Interviewer: The target is a response regulator receiver protein from Dyadobacter.

Target sequence: MKTPGNISILLVDDDIDDQEIFLLTIQDTGTNVACDFACDGIQALQKLGEPAYKPNLIFIDINMPKMNGMELLAELKQNPRLDGTPIYMYSTSDQREIVTRCMELGASGFMKKSPDIEELRRDFINVIDKRTAI

Starting binder: MNTPEVVAEILRLIQELPERKREWWLSFIPYKLRQGMPLEEAREYLEVARRQVARNRVREARRRGQ

Predicted structure:
Amino acid sequence: MKTPGNISILLVDDDIDDQEIFLLTIQDTGTNVACDFACDGIQALQKLGEPAYKPNLIFIDINMPKMNGMELLAELKQNPRLDGTPIYMYSTSDQREIVTRCMELGASGFMKKSPDIEELRRDFINVIDKRTAI
Amino acid sequence: MNTPEVVAEILRLIQELPERKREWWLSFIPYKLRQGMPLEEAREYLEVARRQVARNRVREARRRGQ
């Protein structure tokens, strides 16, 4: 039995430094969140292919080598096991064209990789609160 | 090290990071110091980050050889 509010997140991002920033920011929020990482789309698909592996939230970096984040998003949206799992795109750029394309592909939302810890922290809390508000 | 020396080392370590990552650390470190983080802990965070950038560059070079 898991306690309420215990949230698991998968971040797919090839940049180990951005993975660390993500983790440090989540830890600073004080929320009860477990973070897991995949370094590319292939590793992400392998993890998500395991029947017992079901993260509550998925974040995908757009700019990754081999399989970019939008290609991964499109692949994940065809997986019925992930129906109802929110997928957020996570990028240094939030230009309208990019955001619109992500939402057309079925993303649940878009988060900018803000260089401001207080802004990034606030954005994470908002996403986590939306997941737990139900 | 004394306090000015630790502060100088913190600034130097931040300057050694890639520009985009540098901006985040310039936000994070002062934020954590205001929350009471000891200066030596802040320096240790940055030393880890610096080593990770070096590892990342080595790993990227190896992946290109595939």

Designer: All structures and outcomes here are computed predictions, not measurements.

Interviewer: The first trial changes the binder's tryptophan 25 to tyrosine, valine 48 to arginine and glutamine 52 to leucine. The originals respectively touch target Leu24, graze Glu20 and touch Ile16. Stronger or weaker?

Designer: Neither, by prediction, so the starting design stays. Arg48 gains a salt bridge to target Glu20, which Leu52 also touches, but Tyr25 makes little contact and binder Arg20 loses its bridge to Asp15. Gains and losses may cancel.

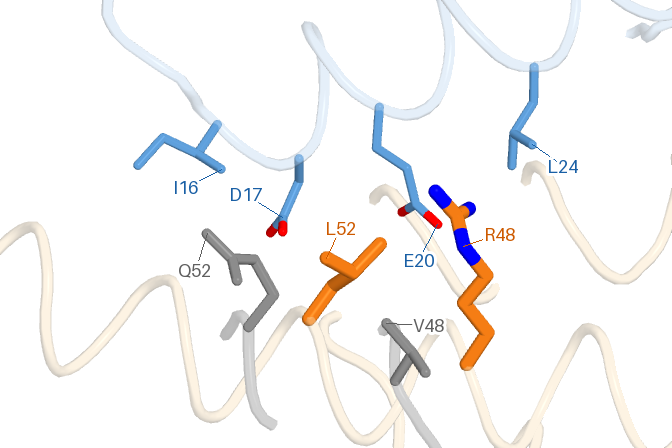
Glutamine 52 to leucine and valine 48 to arginine, old side chains gray and new orange, with target Ile16 and Glu20 in blue. The close-ups each come from a single predicted structure, whose polar contacts are dashed; the text follows the consensus of the predictions, so the two can differ.

Interviewer: Binder Ser27 hydrogen-bonds to the backbone of target Ile117. Is serine 27 to glutamate better, worse or a tie?

Designer: Far worse in the prediction, with no reliable placement on the target. A long, charged side chain probably fits poorly so near that backbone.

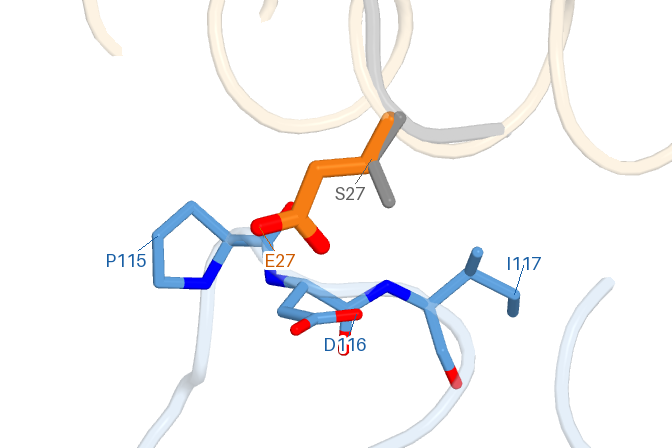
Serine 27 to glutamate, overlaid on the earlier pose, with target Asp116 and Ile117.

Interviewer: Do tryptophan 24 to tyrosine, serine 27 to leucine and arginine 59 to tryptophan help or hurt? Besides the serine's bond, Trp24 contacts target Ile21, Leu24, Pro115 and Ile117, and Arg59 touches Ile16.

Designer: They're a large predicted liability, leaving the pose uncertain. Leucine lacks serine's hydroxyl, but no single edit can be blamed.

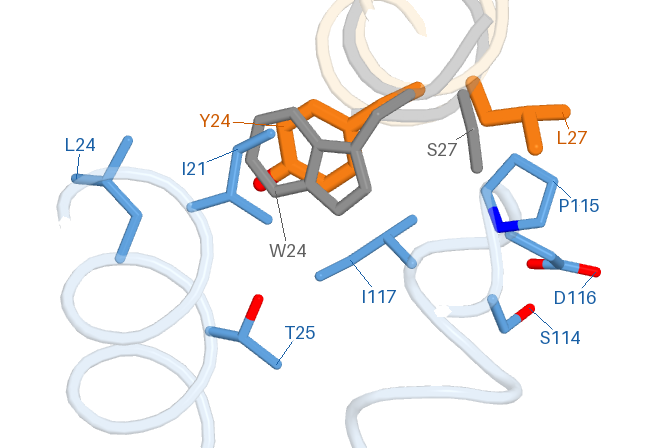
Tryptophan 24 to tyrosine and serine 27 to leucine, overlaid on the earlier pose, with target Ile21 and Ile117.

Interviewer: Does tryptophan 24 to leucine alone, on that same hydrophobic patch, make the binder less effective?

Designer: Yes, much less as modelled, and no clear pose emerges. Leucine may be too small to replace an aromatic ring there.

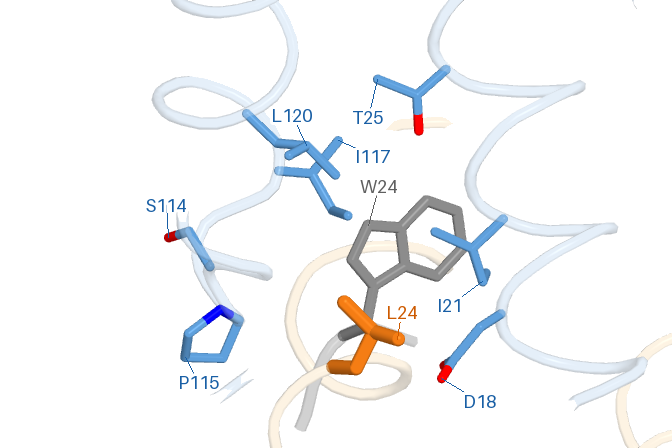
Tryptophan 24 to leucine, with target Ile21, Pro115 and Ile117.

Interviewer: Binder Tyr31 hydrogen-bonds to target Asp28 and lies against Ile117 and Glu118. Is tyrosine 31 to histidine stronger or weaker?

Designer: Predicted to be far weaker, without a dependable pose. The shorter histidine probably cannot supply both the packing and the bond.

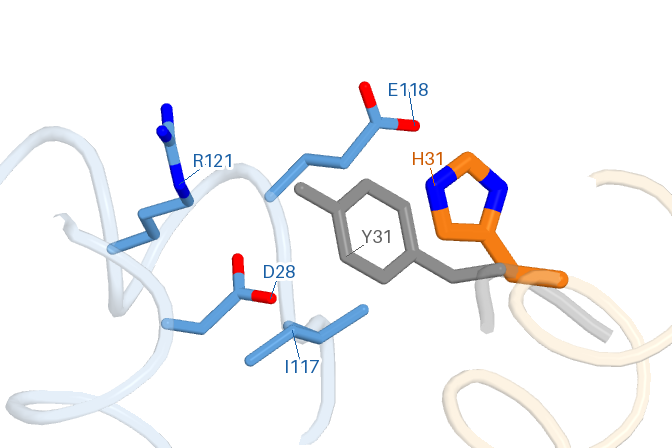
Tyrosine 31 to histidine, overlaid on the earlier pose, with target Asp28 and Ile117.

Interviewer: Binder Glu23 rests against target Pro115. How would you tag glutamate 23 to aspartate?

Designer: Worse, by prediction, with its placement unresolved. The charge is unchanged, so lost reach toward the proline may matter.

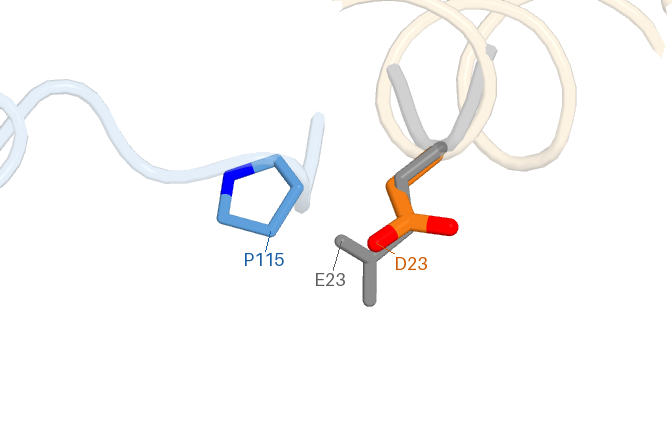
Glutamate 23 to aspartate, with target Pro115.

Interviewer: Take glutamate 23 to methionine, serine 27 to tryptophan and lysine 32 to tyrosine. The originals meet target Pro115, Ile117 and Asp28, respectively. Improvement or liability?

Designer: A major predicted liability, with no trustworthy pose. Crowding at 27 or lost charge at 32 could contribute.

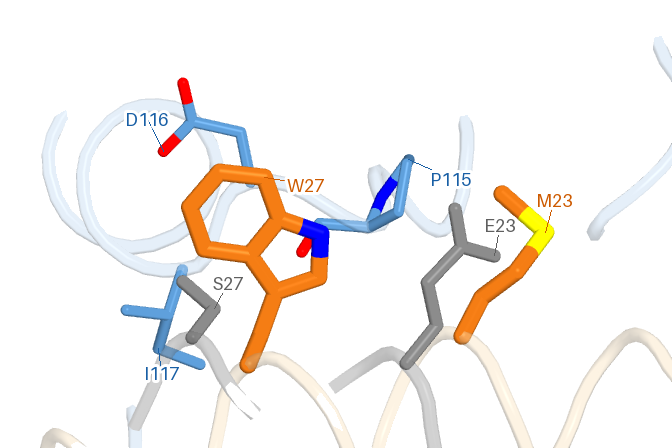
Serine 27 to tryptophan and glutamate 23 to methionine, with target Pro115 and Ile117.

Interviewer: Binder Lys32 forms a salt bridge with target Asp28. Does lysine 32 to histidine make binding less effective?

Designer: Yes, far less in the prediction, and the arrangement is uncertain. Histidine, shorter and mostly neutral, probably cannot keep the bridge.

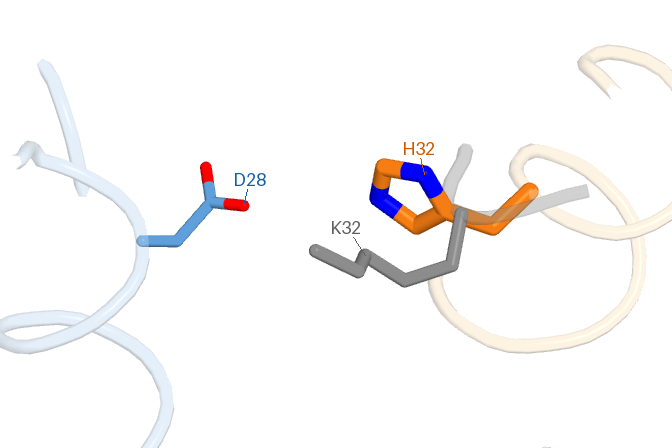
Lysine 32 to histidine, overlaid on the earlier pose, with target Asp28.

Interviewer: What about glutamate 23 to aspartate, lysine 32 to threonine and arginine 59 to alanine, at the contacts with target Pro115, Asp28 and Ile16? Stronger or weaker?

Designer: Much weaker as computed, with no settled pose. The aspartate already hurt alone, and removing two positive charges likely suits this acidic surface poorly.

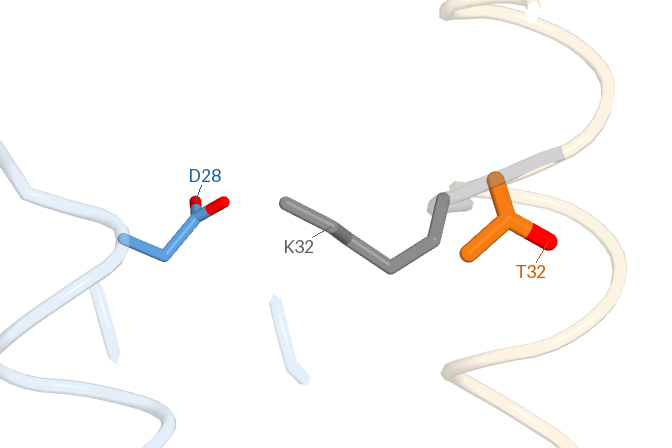
Lysine 32 to threonine, overlaid on the earlier pose, with target Asp28.

Interviewer: Tyrosine 31 to isoleucine replaces the ring against target Asp28, Ile117 and Glu118. Better, worse or tie?

Designer: Far worse by prediction, and it cannot be placed reliably. Hydrophobicity alone apparently doesn't replace tyrosine's ring and hydroxyl.

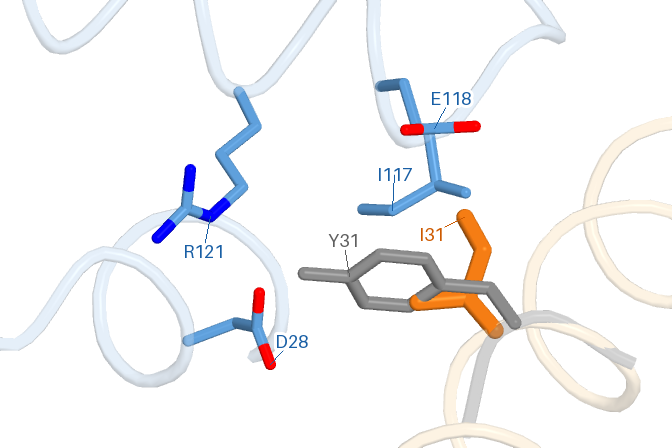
Tyrosine 31 to isoleucine, overlaid on the earlier pose, with target Asp28 and Glu118.

Interviewer: Consider glutamate 5 to glycine, glutamate 23 to arginine and tryptophan 24 to phenylalanine. Glu5 has no stable target contact, Glu23 touches Pro115, and Trp24 covers the hydrophobic patch. Improvement or liability?

Designer: A large predicted improvement, and all three carry forward in the best design so far. Gly5 makes no lasting contact, Arg23 keeps target Pro115, and Phe24 touches Ile21, Pro115 and Ile117. Binder Phe28 picks up target Leu24, while binder Lys21 and Gln52 gain contacts with Asp17. A compact ring and less negative charge may both help, though neither is isolated.

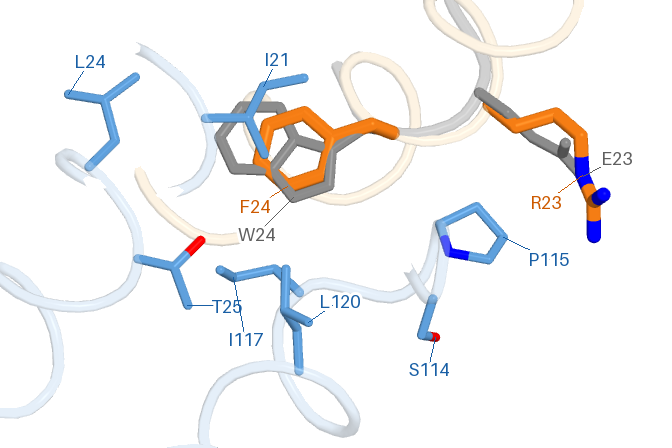
Tryptophan 24 to phenylalanine and glutamate 23 to arginine, with target Ile21, Pro115 and Ile117.

Interviewer: From there, do arginine 23 to glutamine, tryptophan 25 to serine and tyrosine 31 to arginine make it less effective? The first two touch target Pro115 and Leu24; the tyrosine now hydrogen-bonds to Asp28 and Arg121.

Designer: Yes, far less as modelled. Gln23 keeps its contact, but Ser25 loses its own. Arg31 bridges to target Asp28 and Glu118 yet sits near the positive Arg121. Repulsion and lost packing may outweigh the new bridges.

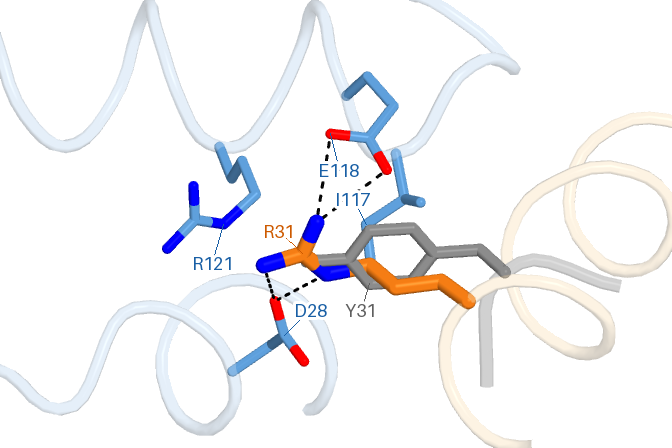
Tyrosine 31 to arginine, with target Asp28, Glu118 and Arg121.

Interviewer: Take serine 27 to tryptophan, arginine 55 to valine and asparagine 56 to tyrosine. Ser27 bonds to target Ile117, Arg55 touches Ile16, and Asn56 bonds to Asp15 and the Ile16 backbone. Stronger or weaker?

Designer: Far weaker in the prediction, with no convincing pose. Every larger replacement for Ser27 fares badly, though the other edits may contribute here.

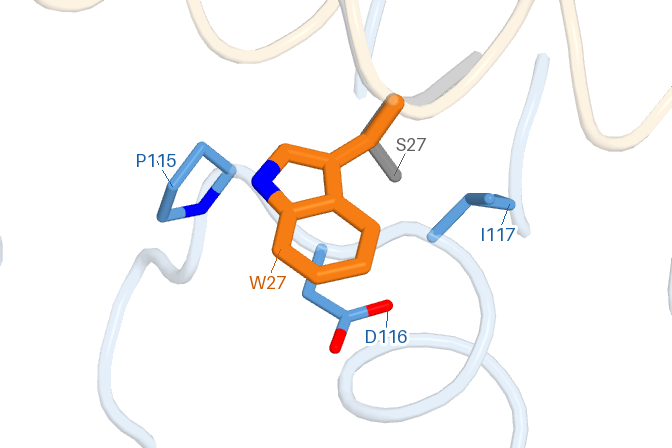
Serine 27 to tryptophan, with target Asp116 and Ile117.

Interviewer: Binder Lys21 bridges to target Asp15, Asp17 and Asp18. Which tag fits lysine 21 to glutamate?

Designer: Far worse as computed, with its position undetermined. The aspartate cluster probably repels the reversed charge.

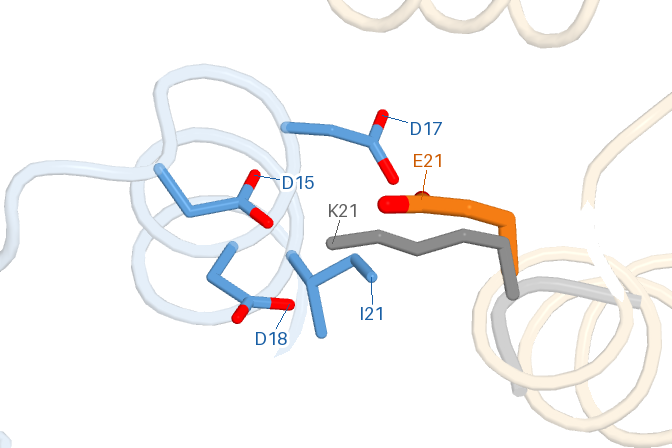
Lysine 21 to glutamate, overlaid on the earlier pose, with target Asp15, Asp17 and Asp18.

Interviewer: Does tryptophan 25 to isoleucine, at the contact with target Leu24, help or hurt?

Designer: It's a predicted liability. Ile25 has no consistent contact, binder Lys21 trades target Asp15 for Glu20, and binder Gln52 and Arg55 lose packing. The large ring may help position its neighbours.

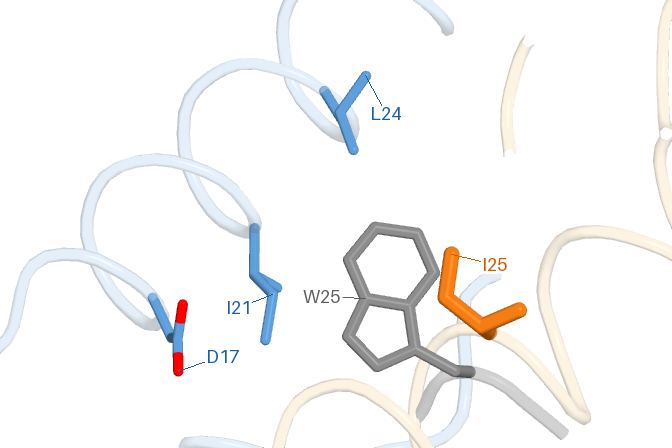
Tryptophan 25 to isoleucine, with target Ile21 and Leu24.

Interviewer: Binder Arg55 leans on target Ile16. Is the design less effective with arginine 55 to leucine?

Designer: Yes, by prediction. Leucine still touches Ile16, so the contacts don't explain it; losing positive charge near an acidic surface might.

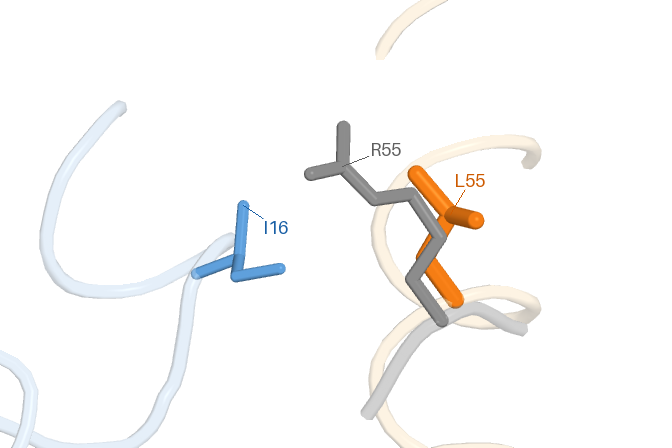
Arginine 55 to leucine, with target Ile16.

Interviewer: Binder Gln52 touches target Ile16 and Asp17. Is glutamine 52 to methionine stronger or weaker?

Designer: Predicted to be far stronger, so the edit is kept. Met52 retains Asp17, binder Val48 meets target Glu20, and binder Phe24 gains target Leu24 as Trp25 loses it. A flexible, nonpolar side chain may let the helices settle better. Leucine here tied earlier, but alongside other edits.

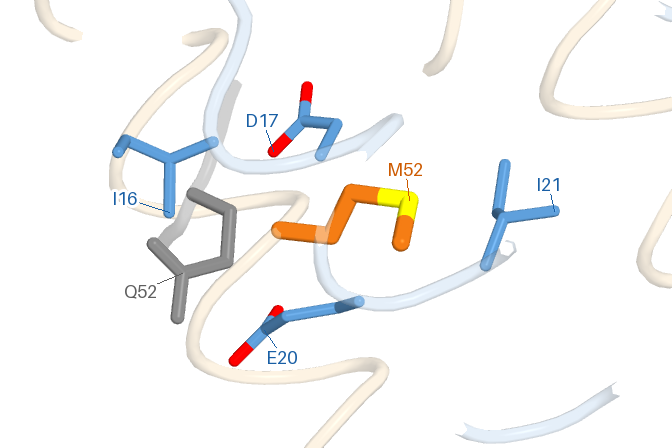
Glutamine 52 to methionine, with target Ile16, Asp17 and Glu20.

Interviewer: Which design is best overall?

Designer: The one combining glutamate 5 to glycine, glutamate 23 to arginine, tryptophan 24 to phenylalanine and glutamine 52 to methionine. It is predicted to bind far better than the start, with a confidently modelled interface.

Final binder: MNTPGVVAEILRLIQELPERKRRFWLSFIPYKLRQGMPLEEAREYLEVARRMVARNRVREARRRGQ

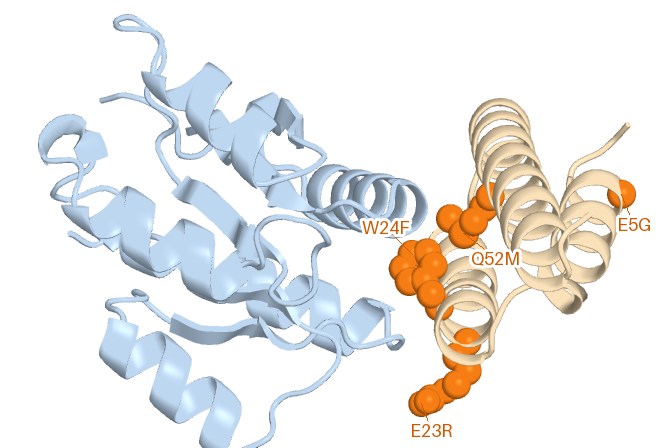
The final complex, target pale blue and binder pale orange, with changed side chains as orange spheres.

Interviewer: What does this target want from a binder?

Designer: The predictions favor aromatic packing flanked by positive charge. On the binder's second helix, Phe24 and Phe28 cover target Ile21, Leu24 and Ile117, a small Ser27 bonds to the backbone, and Tyr31 both packs and hydrogen-bonds. Binder Arg20 and Lys21 meet the aspartate cluster, while Lys32 and Arg34 pair with target Asp28 and Glu118. Trp25 and a long side chain at 23 seem worth keeping.

On the third helix, the predictions favor Met52, with Arg51, Arg55 and Arg59 facing target Asp17 and Glu20. They disfavor enlarging 27, removing the rings at 24 or 25, replacing Tyr31, and giving up positive charge at 21, 32 or 55.